Researcher: Which surface of the target does the binder cover?

Modeller: The target is a TfoX N-terminal domain-containing protein from Archaea, possibly one domain of a longer chain. The starting antibody lies across a patch that mixes charge and grease. Its heavy chain faces mostly charged and polar residues: target Lys50, Lys66, His69, Glu70, Asp90 and Asp93. Its light chain sits over target Phe60 and Leu68. Every structure and every outcome here is computed by a model that scores the interface, not measured, so whether any design really binds is unknown.

Researcher: These are the sequences. Residues are numbered sequentially along each chain, not by an antibody scheme.

Target: MKWYNEELTSKLRESLEKEIIGWYKVTSKKMLGCPCYLANGKMFAGLITKAVVITKLTEFEIIEIKKLHETKPFNVGGKTLKKWGCLPLDPIDLKSILPLIVKSYERALNKK

Starting design: VH: EVQLQQSGPVLVKPGASVKISCKASGYEFTRARMHWVRQSNGKSLEWIGRINPDSGTASYKHNFKDKASLTVDKSSSTAYMELHSLTSEDSAVYYCARYNGRYWGQGTTLTVSS VL: QAVVTQESALTTSPGETVTLTCRSSTGAVLKRNVTNWVQEKPDHLFTGLIAGFGYRFPGVPARFSGSLIGDKAALTITGAQTEDEAIYFCALLGPDSWVFGGGTKLTVL

Predicted starting complex, target first:
């Protein structure tokens, strides 16, 4: 199963990378064909087809996001990753979720 | 450029139903929620509901659950709100609003005349 | 049933700083709450200004900012201009819906 289609997602990826790739200790790599962004070696964000994934949120923050934004459950191996926000998103709306990405980044950066 | 173009003004009698359209352009229609809001007497704003254009799943404020029906047509990038059993109290300007209210339609004036 | 309260009207002058507030009947507005600010200009022209999490939408002038002041959400216009004369609504997200304030009519003289 393909999780990431670059042709369909390239504008979203470019918008995201424009904001985050230059942040302190940020690197990128692909995991299962998906762009993943790491702070100090720990993942804080990624992409699947037409959606941004944010990996270091609390369950409370996921509930609050749903007030503004459609979310998808993110399932791996039959389990839902409750602290991962999966946000389908048009590239023009990227800055609207940037504060959530910043929170995830700071948590990843500071994790031991 | 994002645009939301609503259908024109409507004059109907009490008890009628009306369907208001909101045609979206300038973004991928399925990637943002569409909200519906009405403004009565030029001041009060009331949220009616929202629809996920990808799934077609709608959610309504409790007092509008029997008043409004939200749908979409993905092929034309158009959201619809049908209003039922209209009374003079439903006379208002009705708006579609994209995502979290960044972009709004121009409004559709509904007049329910006895 | 939350009620959102805003000033009904405020008057300011060009170049002045003015702050509009938004209070919830159910308690303090917290940093984690989502507050949206919307401008209505003549002829039913609605434009979003401030999204949840305090971000100004692209294209909105830098003089507009969203914040928390005490237990209220606030919209501040730093250096008001005559074209800022409008009605300003806040919206607080409740569990199942958006709750709008009654709107603040801002006059710039």
């Amino acid at each position: 199963m393909k999780w990431y289609n670059e042709e369909l997602t390239s504008k979203l990826r470019e918008s995201l990378e424009k904001e985050i790739i230059g942040w302190y200790k940020v690197t990128s790599k692909k995991m299962l064909g998906c762009p993943c962004y790491l702070a100090n070696g720990k993942m804080f964000a990624g992409l699947i087809t037409k959606a941004v994934v944010i990996t270091k949120l609390t369950e409370f923050e996921i509930i609050e996001i749903k007030k503004l934004h459609e979310t998808k459950p993110f399932n791996v191996g039959g389990k839902t990753l409750k602290k991962w926000g999966c946000l389908p998103l048009d590239p023009i709306d990227l800055k609207s979720i940037l504060p959530l990405i910043v929170k995830s980044y700071e948590r990843a950066l500071n994790k031991k | 450029e994002v645009q939301l173009q609503q259908s024109g003004p409507v004059l109907v009698k009490p008890g009628a139903s009306v369907k208001i359209s909101c045609k979206a352009s300038g973004y991928e229609f399925t990637r943002a929620r569409m909200h519906w809001v009405r403004q009565s007497n030029g001041k009060s704003l009331e949220w009616i509901g929202r629809i996920n254009p990808d799934s077609g799943t709608a959610s309504y404020k409790h007092n509008f659950k029997d008043k409004a029906s939200l749908t979409v047509d993905k092929s034309s990038s158009t959201a619809y709100m049908e209003l039922h059993s209209l009374t003079s109290e439903d006379s208002a300007v009705y708006y579609c609003a994209r995502y979290n209210g960044r972009y709004w339609g121009q409004g559709t004036t509904l007049t329910v005349s006895s | 049933q939350a009620v959102v309260t805003q000033e009904s009207a405020l008057t300011t002058s060009p170049g002045e700083t003015v702050t509009l507030t938004c209070r919830s009947s159910t308690g303090a507005v917290l940093k984690r709450n989502v507050t949206n600010w919307v401008q209505e200009k003549p002829d039913h022209l609605f434009t979003g200004l401030i999204a949840g999490f305090g971000y100004r939408f692209p294209g909105v002038p830098a003089r507009f900012s969203g914040s928390l002041i005490g237990d209220k959400a606030a919209l501040t216009i730093t250096g008001a201009q005559t074209e800022d004369e409008a009605i300003y609504f806040c919206a607080l997200l409740g569990p199942d819906s958006w709750v709008f304030g009654g709107g603040t009519k801002l006059t710039v003289l």

Each step tests one edit on the running best, which changes only if the edit is superior. The first is light Y55F, in CDR-L2. What does losing the hydroxyl do?

Modeller: It is predicted to be tolerated, with no real change, so the start stays the running best. Light Tyr55 only grazes target Lys95, while Phe55 rests on target Lys95, Ser96 and Pro99. The added contact brings no predicted gain.

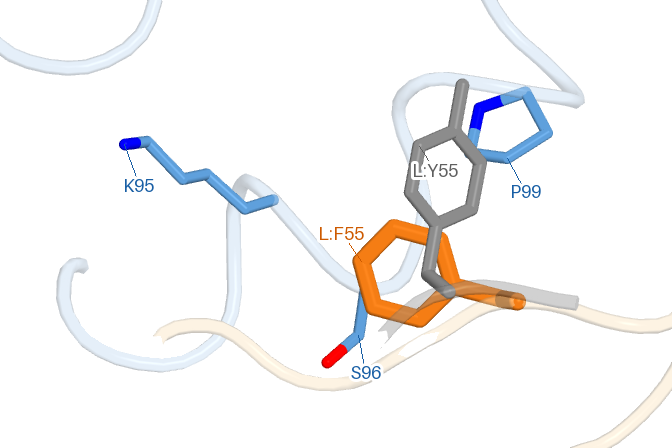
Light Y55F beside target Lys95, Ser96 and Pro99, with the old side chain gray, the new one orange and the target's residues blue. Only one of the repeated predictions is pictured each time, with dashes for its possible hydrogen bonds; the text counts only contacts that most of the models share.

Researcher: Next is light R32K, in CDR-L1. Does one positive side chain replace another?

Modeller: Yes, the score is essentially level, and the running best stands. Both light Arg32 and Lys32 lie against target Phe60. Keeping the length and the positive charge probably explains the small effect.

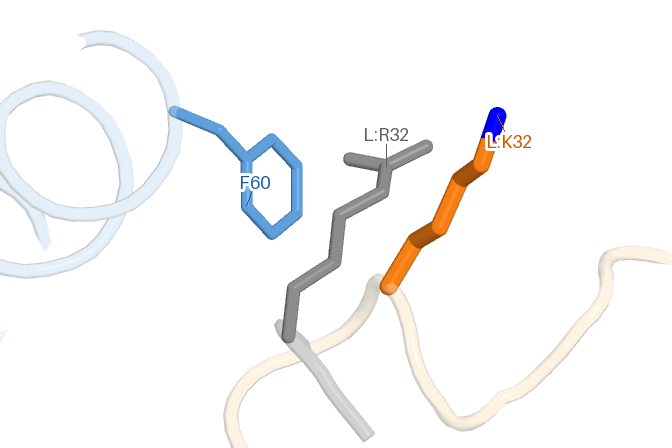
Light R32K near target Phe60, with the old binder laid onto the new pose.

Researcher: Heavy R33K, in CDR-H1, also keeps the charge. How does it fare?

Modeller: It is predicted to be severely damaging and is not kept. Heavy Arg33 forms a salt bridge with target Glu70, and its side chain hydrogen-bonds to the backbone of target Lys66 and His69. With Lys33 the model finds no placement it trusts, so the new contacts can't be read. A likely reason is that lysine offers fewer hydrogen bonds than arginine.

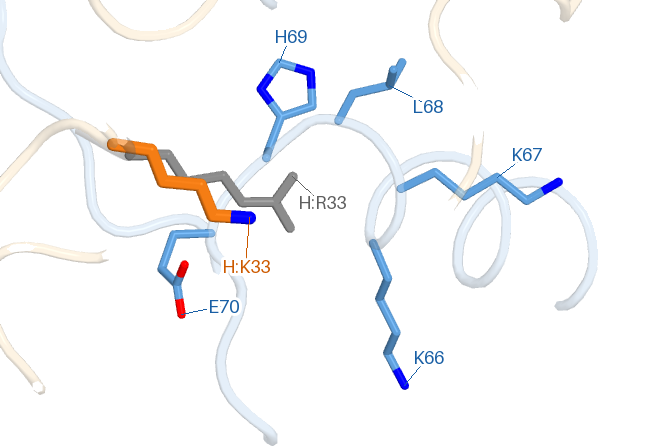
Heavy R33K facing target Lys66, Lys67, Leu68, His69 and Glu70.

Researcher: What of light L93Y, in CDR-L3?

Modeller: This edit is superior by the score and becomes the running best. Light Leu93 touches target Leu68; Tyr93 lies on target Lys67 instead. Heavy Arg98 also gains contact with target Ile92, and light Val34 with target Lys67. An aromatic ring is plausibly a good surface for a lysine side chain.

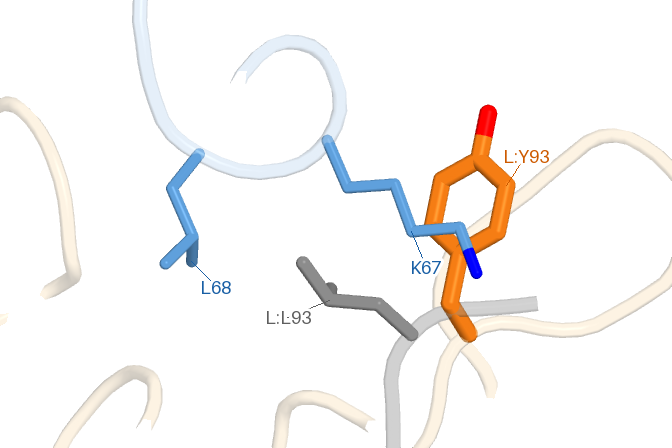
Light L93Y near target Lys67 and Leu68.

Researcher: At the same position, light Y93M swaps the ring for a flexible, greasy chain. What happens?

Modeller: Binding is predicted to diminish, so Tyr93 stays. Light Met93 gives up the contact with target Lys67 and only skims target Leu68. Light Pro95 moves onto target Lys67, apparently without making up for the missing ring.

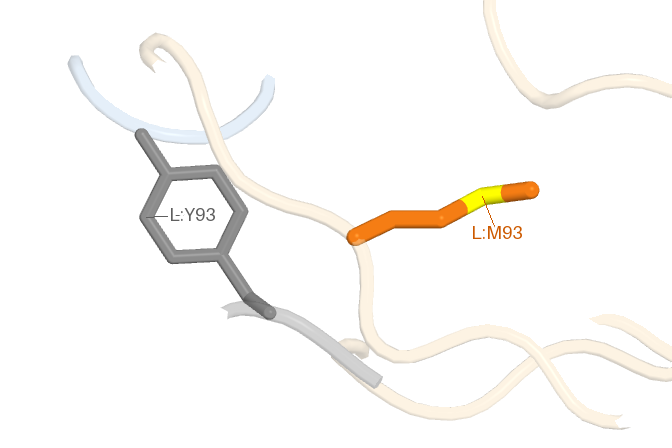
Light Y93M, with the old binder laid onto the new pose and no target residue close enough to be drawn.

Researcher: Heavy R31E reverses a charge in CDR-H1. What is its effect?

Modeller: The edit is far inferior by the score, and the running best is unchanged. Heavy Arg31 lies over target Lys50, Leu89 and Asp90. The pose with Glu31 is not reliable enough to interpret, but a negative side chain facing target Asp90 would be expected to repel it.

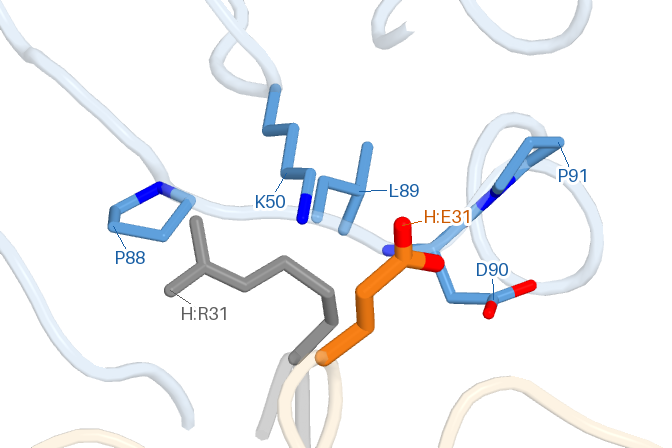
Heavy R31E near target Lys50, Pro88, Leu89, Asp90 and Pro91, with the variant laid onto the earlier design's pose.

Researcher: Heavy Y99N, in CDR-H3, trades a large ring for a small amide. Is that ring needed?

Modeller: Apparently not: the edit outperforms the running best in silico and replaces it. Heavy Tyr99 hydrogen-bonds to target His69 and Ser96 and packs against target His69 and Asp93. Asn99 keeps only the hydrogen bond to target His69. Elsewhere, heavy Tyr27 reaches target Asp90 and light Val34 reaches target Glu64. Perhaps the smaller side chain lets the neighbouring loops settle closer.

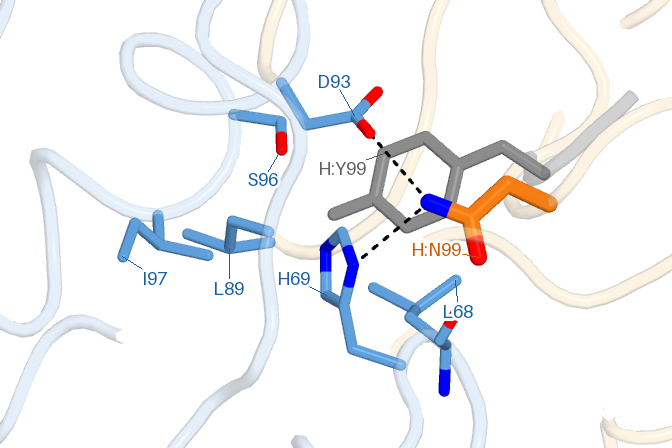
Heavy Y99N near target Leu68, His69, Leu89, Asp93, Ser96 and Ile97.

Researcher: Back to CDR-L1, with light R32I. Does a greasy residue suit target Phe60?

Modeller: No, it is predicted to be highly damaging, and Arg32 remains. Light Ile32 still touches target Phe60, so that contact can't explain the drop. Light Val34 loses its contacts with target Glu64, including a hydrogen bond from its own backbone, and light Trp98 leaves target Lys67. The missing positive charge may matter too.

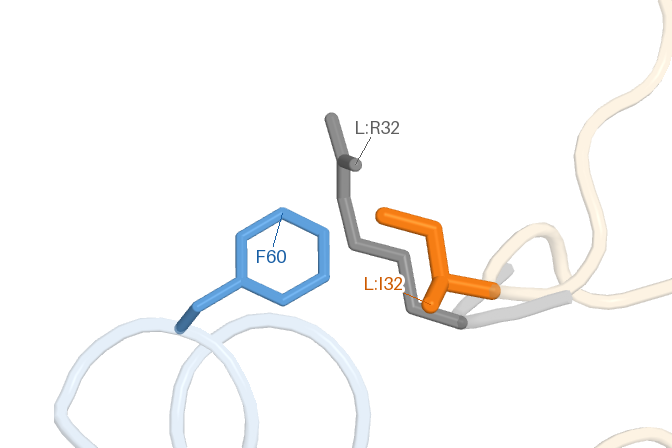
Light R32I near target Phe60.

Researcher: Light Y55R puts a positive charge in CDR-L2. How does it rank?

Modeller: It greatly underperforms the running best in silico and is dropped. Light Tyr55 now packs on target Lys95 and Ser96. Arg55 hydrogen-bonds to the backbone of target Lys95 and touches target Pro99, but it brings a positive charge close to a lysine, which is probably unfavorable. Heavy Arg98 also loses target Ile92.

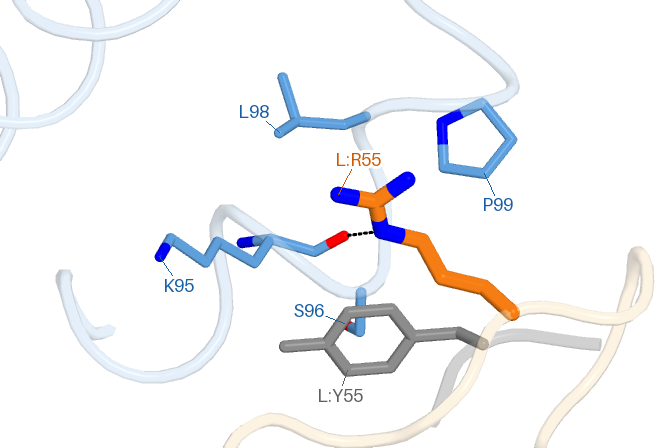
Light Y55R near target Lys95, Ser96, Leu98 and Pro99.

Researcher: Heavy N99Q keeps the amide and lengthens the side chain. Does the extra reach help?

Modeller: It makes no real difference to the score, so Asn99 stays. Heavy Gln99 keeps the hydrogen bond to target His69 and adds one to the backbone of target Leu68. Against that, heavy Tyr27 loses target Asp90 and light Val34 loses target Glu64, which may cancel the gain.

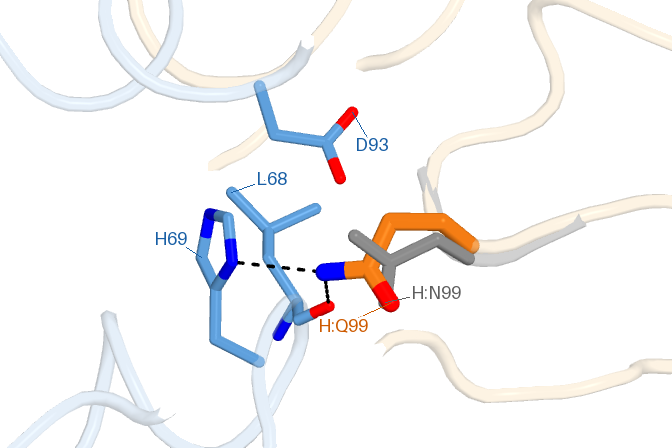
Heavy N99Q near target Leu68, His69 and Asp93.

Researcher: Light Y55F returns, now alongside light Tyr93 and heavy Asn99. Is the answer the same?

Modeller: Not this time: the edit is inferior by the score, and Tyr55 is retained. Light Phe55 packs on target Lys95 and Ser96 just as Tyr55 does. Heavy Arg31 now sits near target Lys72, a like charge, but the contacts don't clearly account for the loss. The same edit can evidently score differently once its surroundings change.

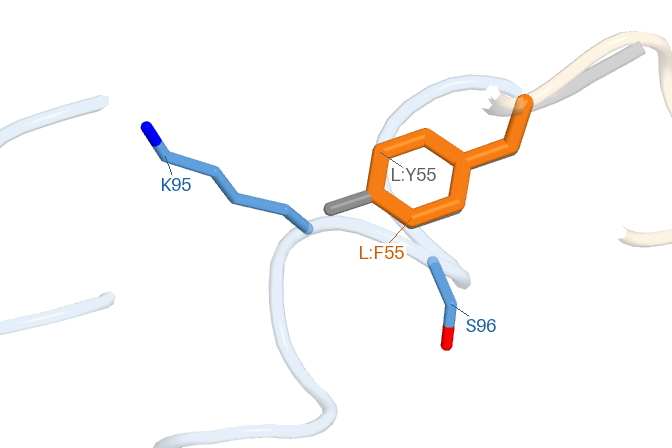
Light Y55F near target Lys95 and Ser96, in the later background.

Researcher: Light F53N, also in CDR-L2, replaces a ring with a small polar group. What follows?

Modeller: A large predicted loss of binding, so Phe53 stays. Light Phe53 rests on target Glu64 and Leu100, whereas Asn53 holds no lasting contact with the target. Losing greasy surface against target Leu100 is the likely cause, and light Val34 also lets go of target Glu64.

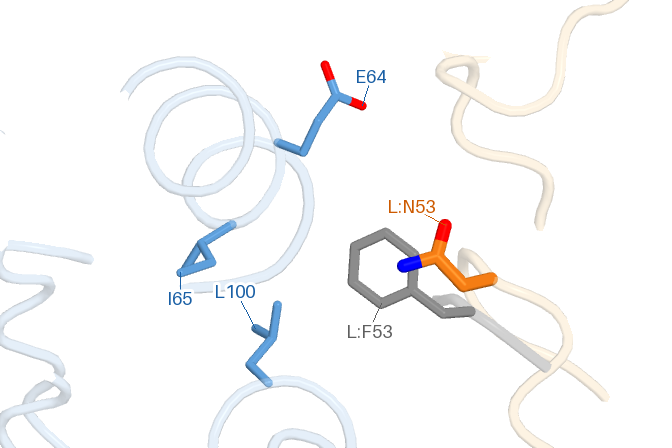
Light F53N near target Glu64, Ile65 and Leu100.

Researcher: Can light Y93R use its length on target Lys67?

Modeller: It reaches, yet it is predicted to be strongly damaging and is rejected. Light Arg93 stays against target Lys67 and adds a hydrogen bond to that residue's backbone. Setting one positive side chain against another probably costs more than the bond returns. Light Trp98 also loses its contacts with target Lys67 and Leu68.

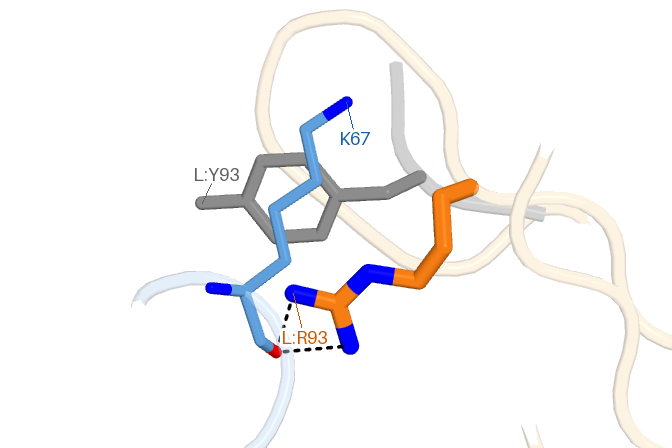
Light Y93R near target Lys67.

Researcher: Heavy N52D, in CDR-H2, changes an amide to an acid of similar size. Does it matter?

Modeller: Very much: the edit is far inferior by the score, and Asn52 remains. Heavy Asn52 hydrogen-bonds to target Glu70. Asp52 loses that bond and places a second negative charge beside it, so repulsion is the likely reason. A new salt bridge between heavy Asp54 and target Lys72 doesn't rescue the score.

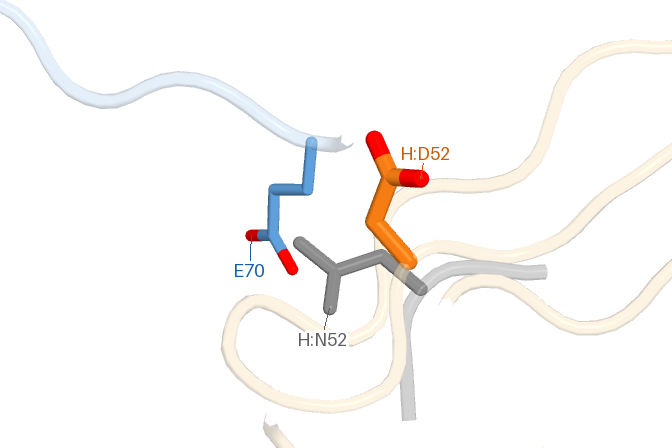
Heavy N52D near target Glu70.

Researcher: Heavy R33K is also retested in the newer background. Is lysine any better accepted?

Modeller: No, it is again predicted to be severely damaging, and Arg33 stays. Heavy Arg33 now hydrogen-bonds to the backbone of target Lys66, Lys67 and His69, besides its salt bridge with target Glu70. As before, the model can't place the lysine variant with confidence. Positive charge alone seems insufficient here.

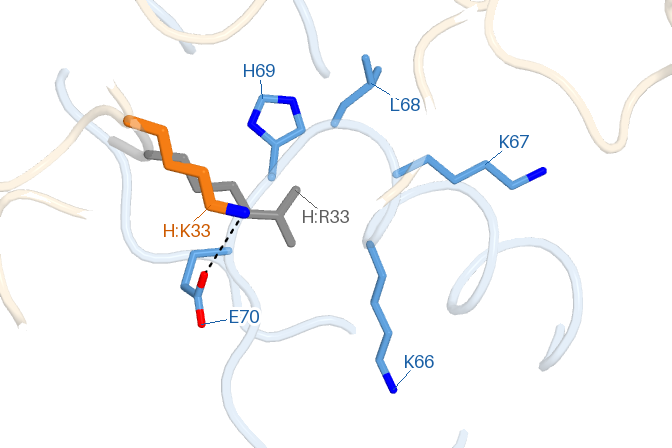
Heavy R33K facing target Lys66, Lys67, Leu68, His69 and Glu70, in the later background.

Researcher: Heavy R98Y, in CDR-H3, removes a charge. What does that do?

Modeller: It underperforms in silico, so Arg98 is kept. Heavy Arg98 pairs with target Asp93 and packs on target Ile92; Tyr98 does neither in any stable way. Heavy Asn100 gains contacts with target Leu68, but heavy Glu28 loses both its salt bridge with target Lys50 and its backbone hydrogen bond to target Asp90. The lost charge pairing is a plausible cause.

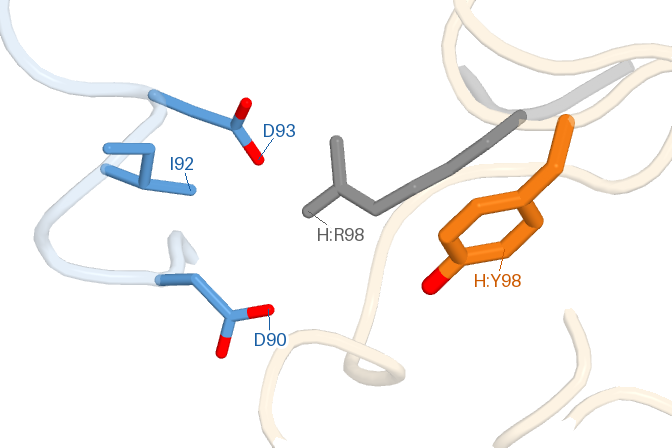
Heavy R98Y near target Asp90, Ile92 and Asp93.

Researcher: Light Y55E would set a negative charge near target Lys95. Does it pair?

Modeller: No pairing appears, and the edit is predicted to diminish binding, so Tyr55 stays. Light Glu55 touches only target Pro99, losing target Lys95 and Ser96. The lost aromatic surface probably outweighs any attraction between the charges.

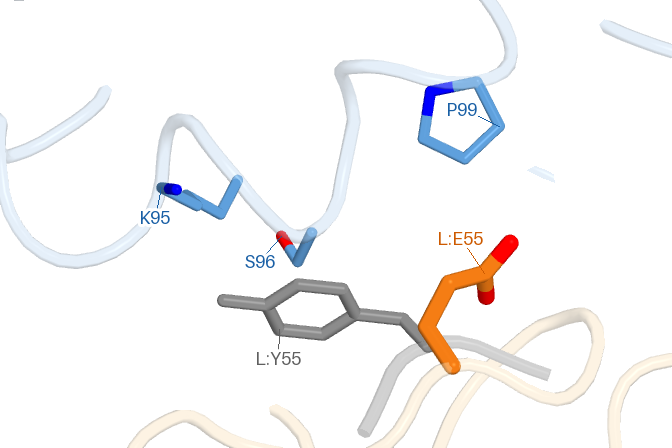
Light Y55E near target Lys95, Ser96 and Pro99.

Researcher: So which design is best overall?

Modeller: The one carrying light L93Y + heavy Y99N. It is far superior to the start by the score, though the model is only moderately confident in its interface.

Final design: VH: EVQLQQSGPVLVKPGASVKISCKASGYEFTRARMHWVRQSNGKSLEWIGRINPDSGTASYKHNFKDKASLTVDKSSSTAYMELHSLTSEDSAVYYCARNNGRYWGQGTTLTVSS VL: QAVVTQESALTTSPGETVTLTCRSSTGAVLKRNVTNWVQEKPDHLFTGLIAGFGYRFPGVPARFSGSLIGDKAALTITGAQTEDEAIYFCALYGPDSWVFGGGTKLTVL

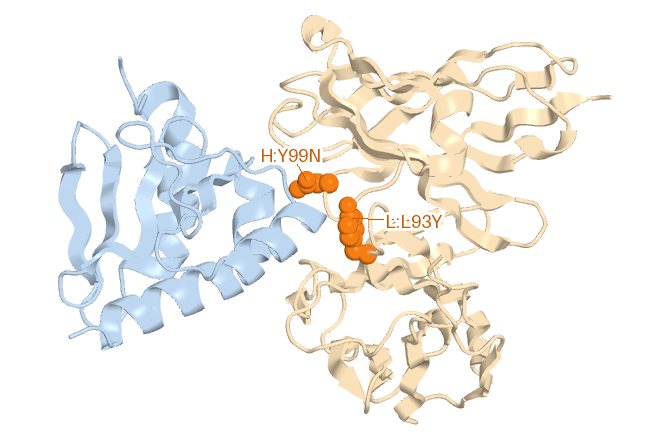
The whole final complex, with the target pale blue, the binder pale orange, and the side chains that differ from the start as orange spheres.

Researcher: What does this target want from a binder?

Modeller: On the heavy chain, the predictions favor positive charge facing its acids. Arg33 serves target Glu70 and the nearby backbone, and lysine fails there twice. Arg31 lies by target Asp90, where glutamate is heavily penalized, and Arg98 pairs with target Asp93. Position 52 favors a neutral amide over an acid beside target Glu70. Position 99 favors a compact amide over tyrosine; glutamine scores about the same as asparagine.

On the light chain, the predictions favor aromatic residues over the lysine-rich helices. Tyr93 on target Lys67 beats leucine, methionine and arginine. Phe53 needs its greasy ring near target Leu100. Tyr55 suits target Lys95 and Ser96 better than either charge tried, while phenylalanine is neutral in one background and worse in another. Position 32 accepts arginine or lysine beside target Phe60, but not isoleucine, though those two edits are tested in different backgrounds.

What to avoid is acid near target Glu70 or Asp90, and arginine against target Lys67 or Lys95. A new contact is no guarantee either: several edits gain one and still score worse. Heavy Glu28, light Val34 and light Trp98 also touch the target, but they are never edited, so their preferences remain open.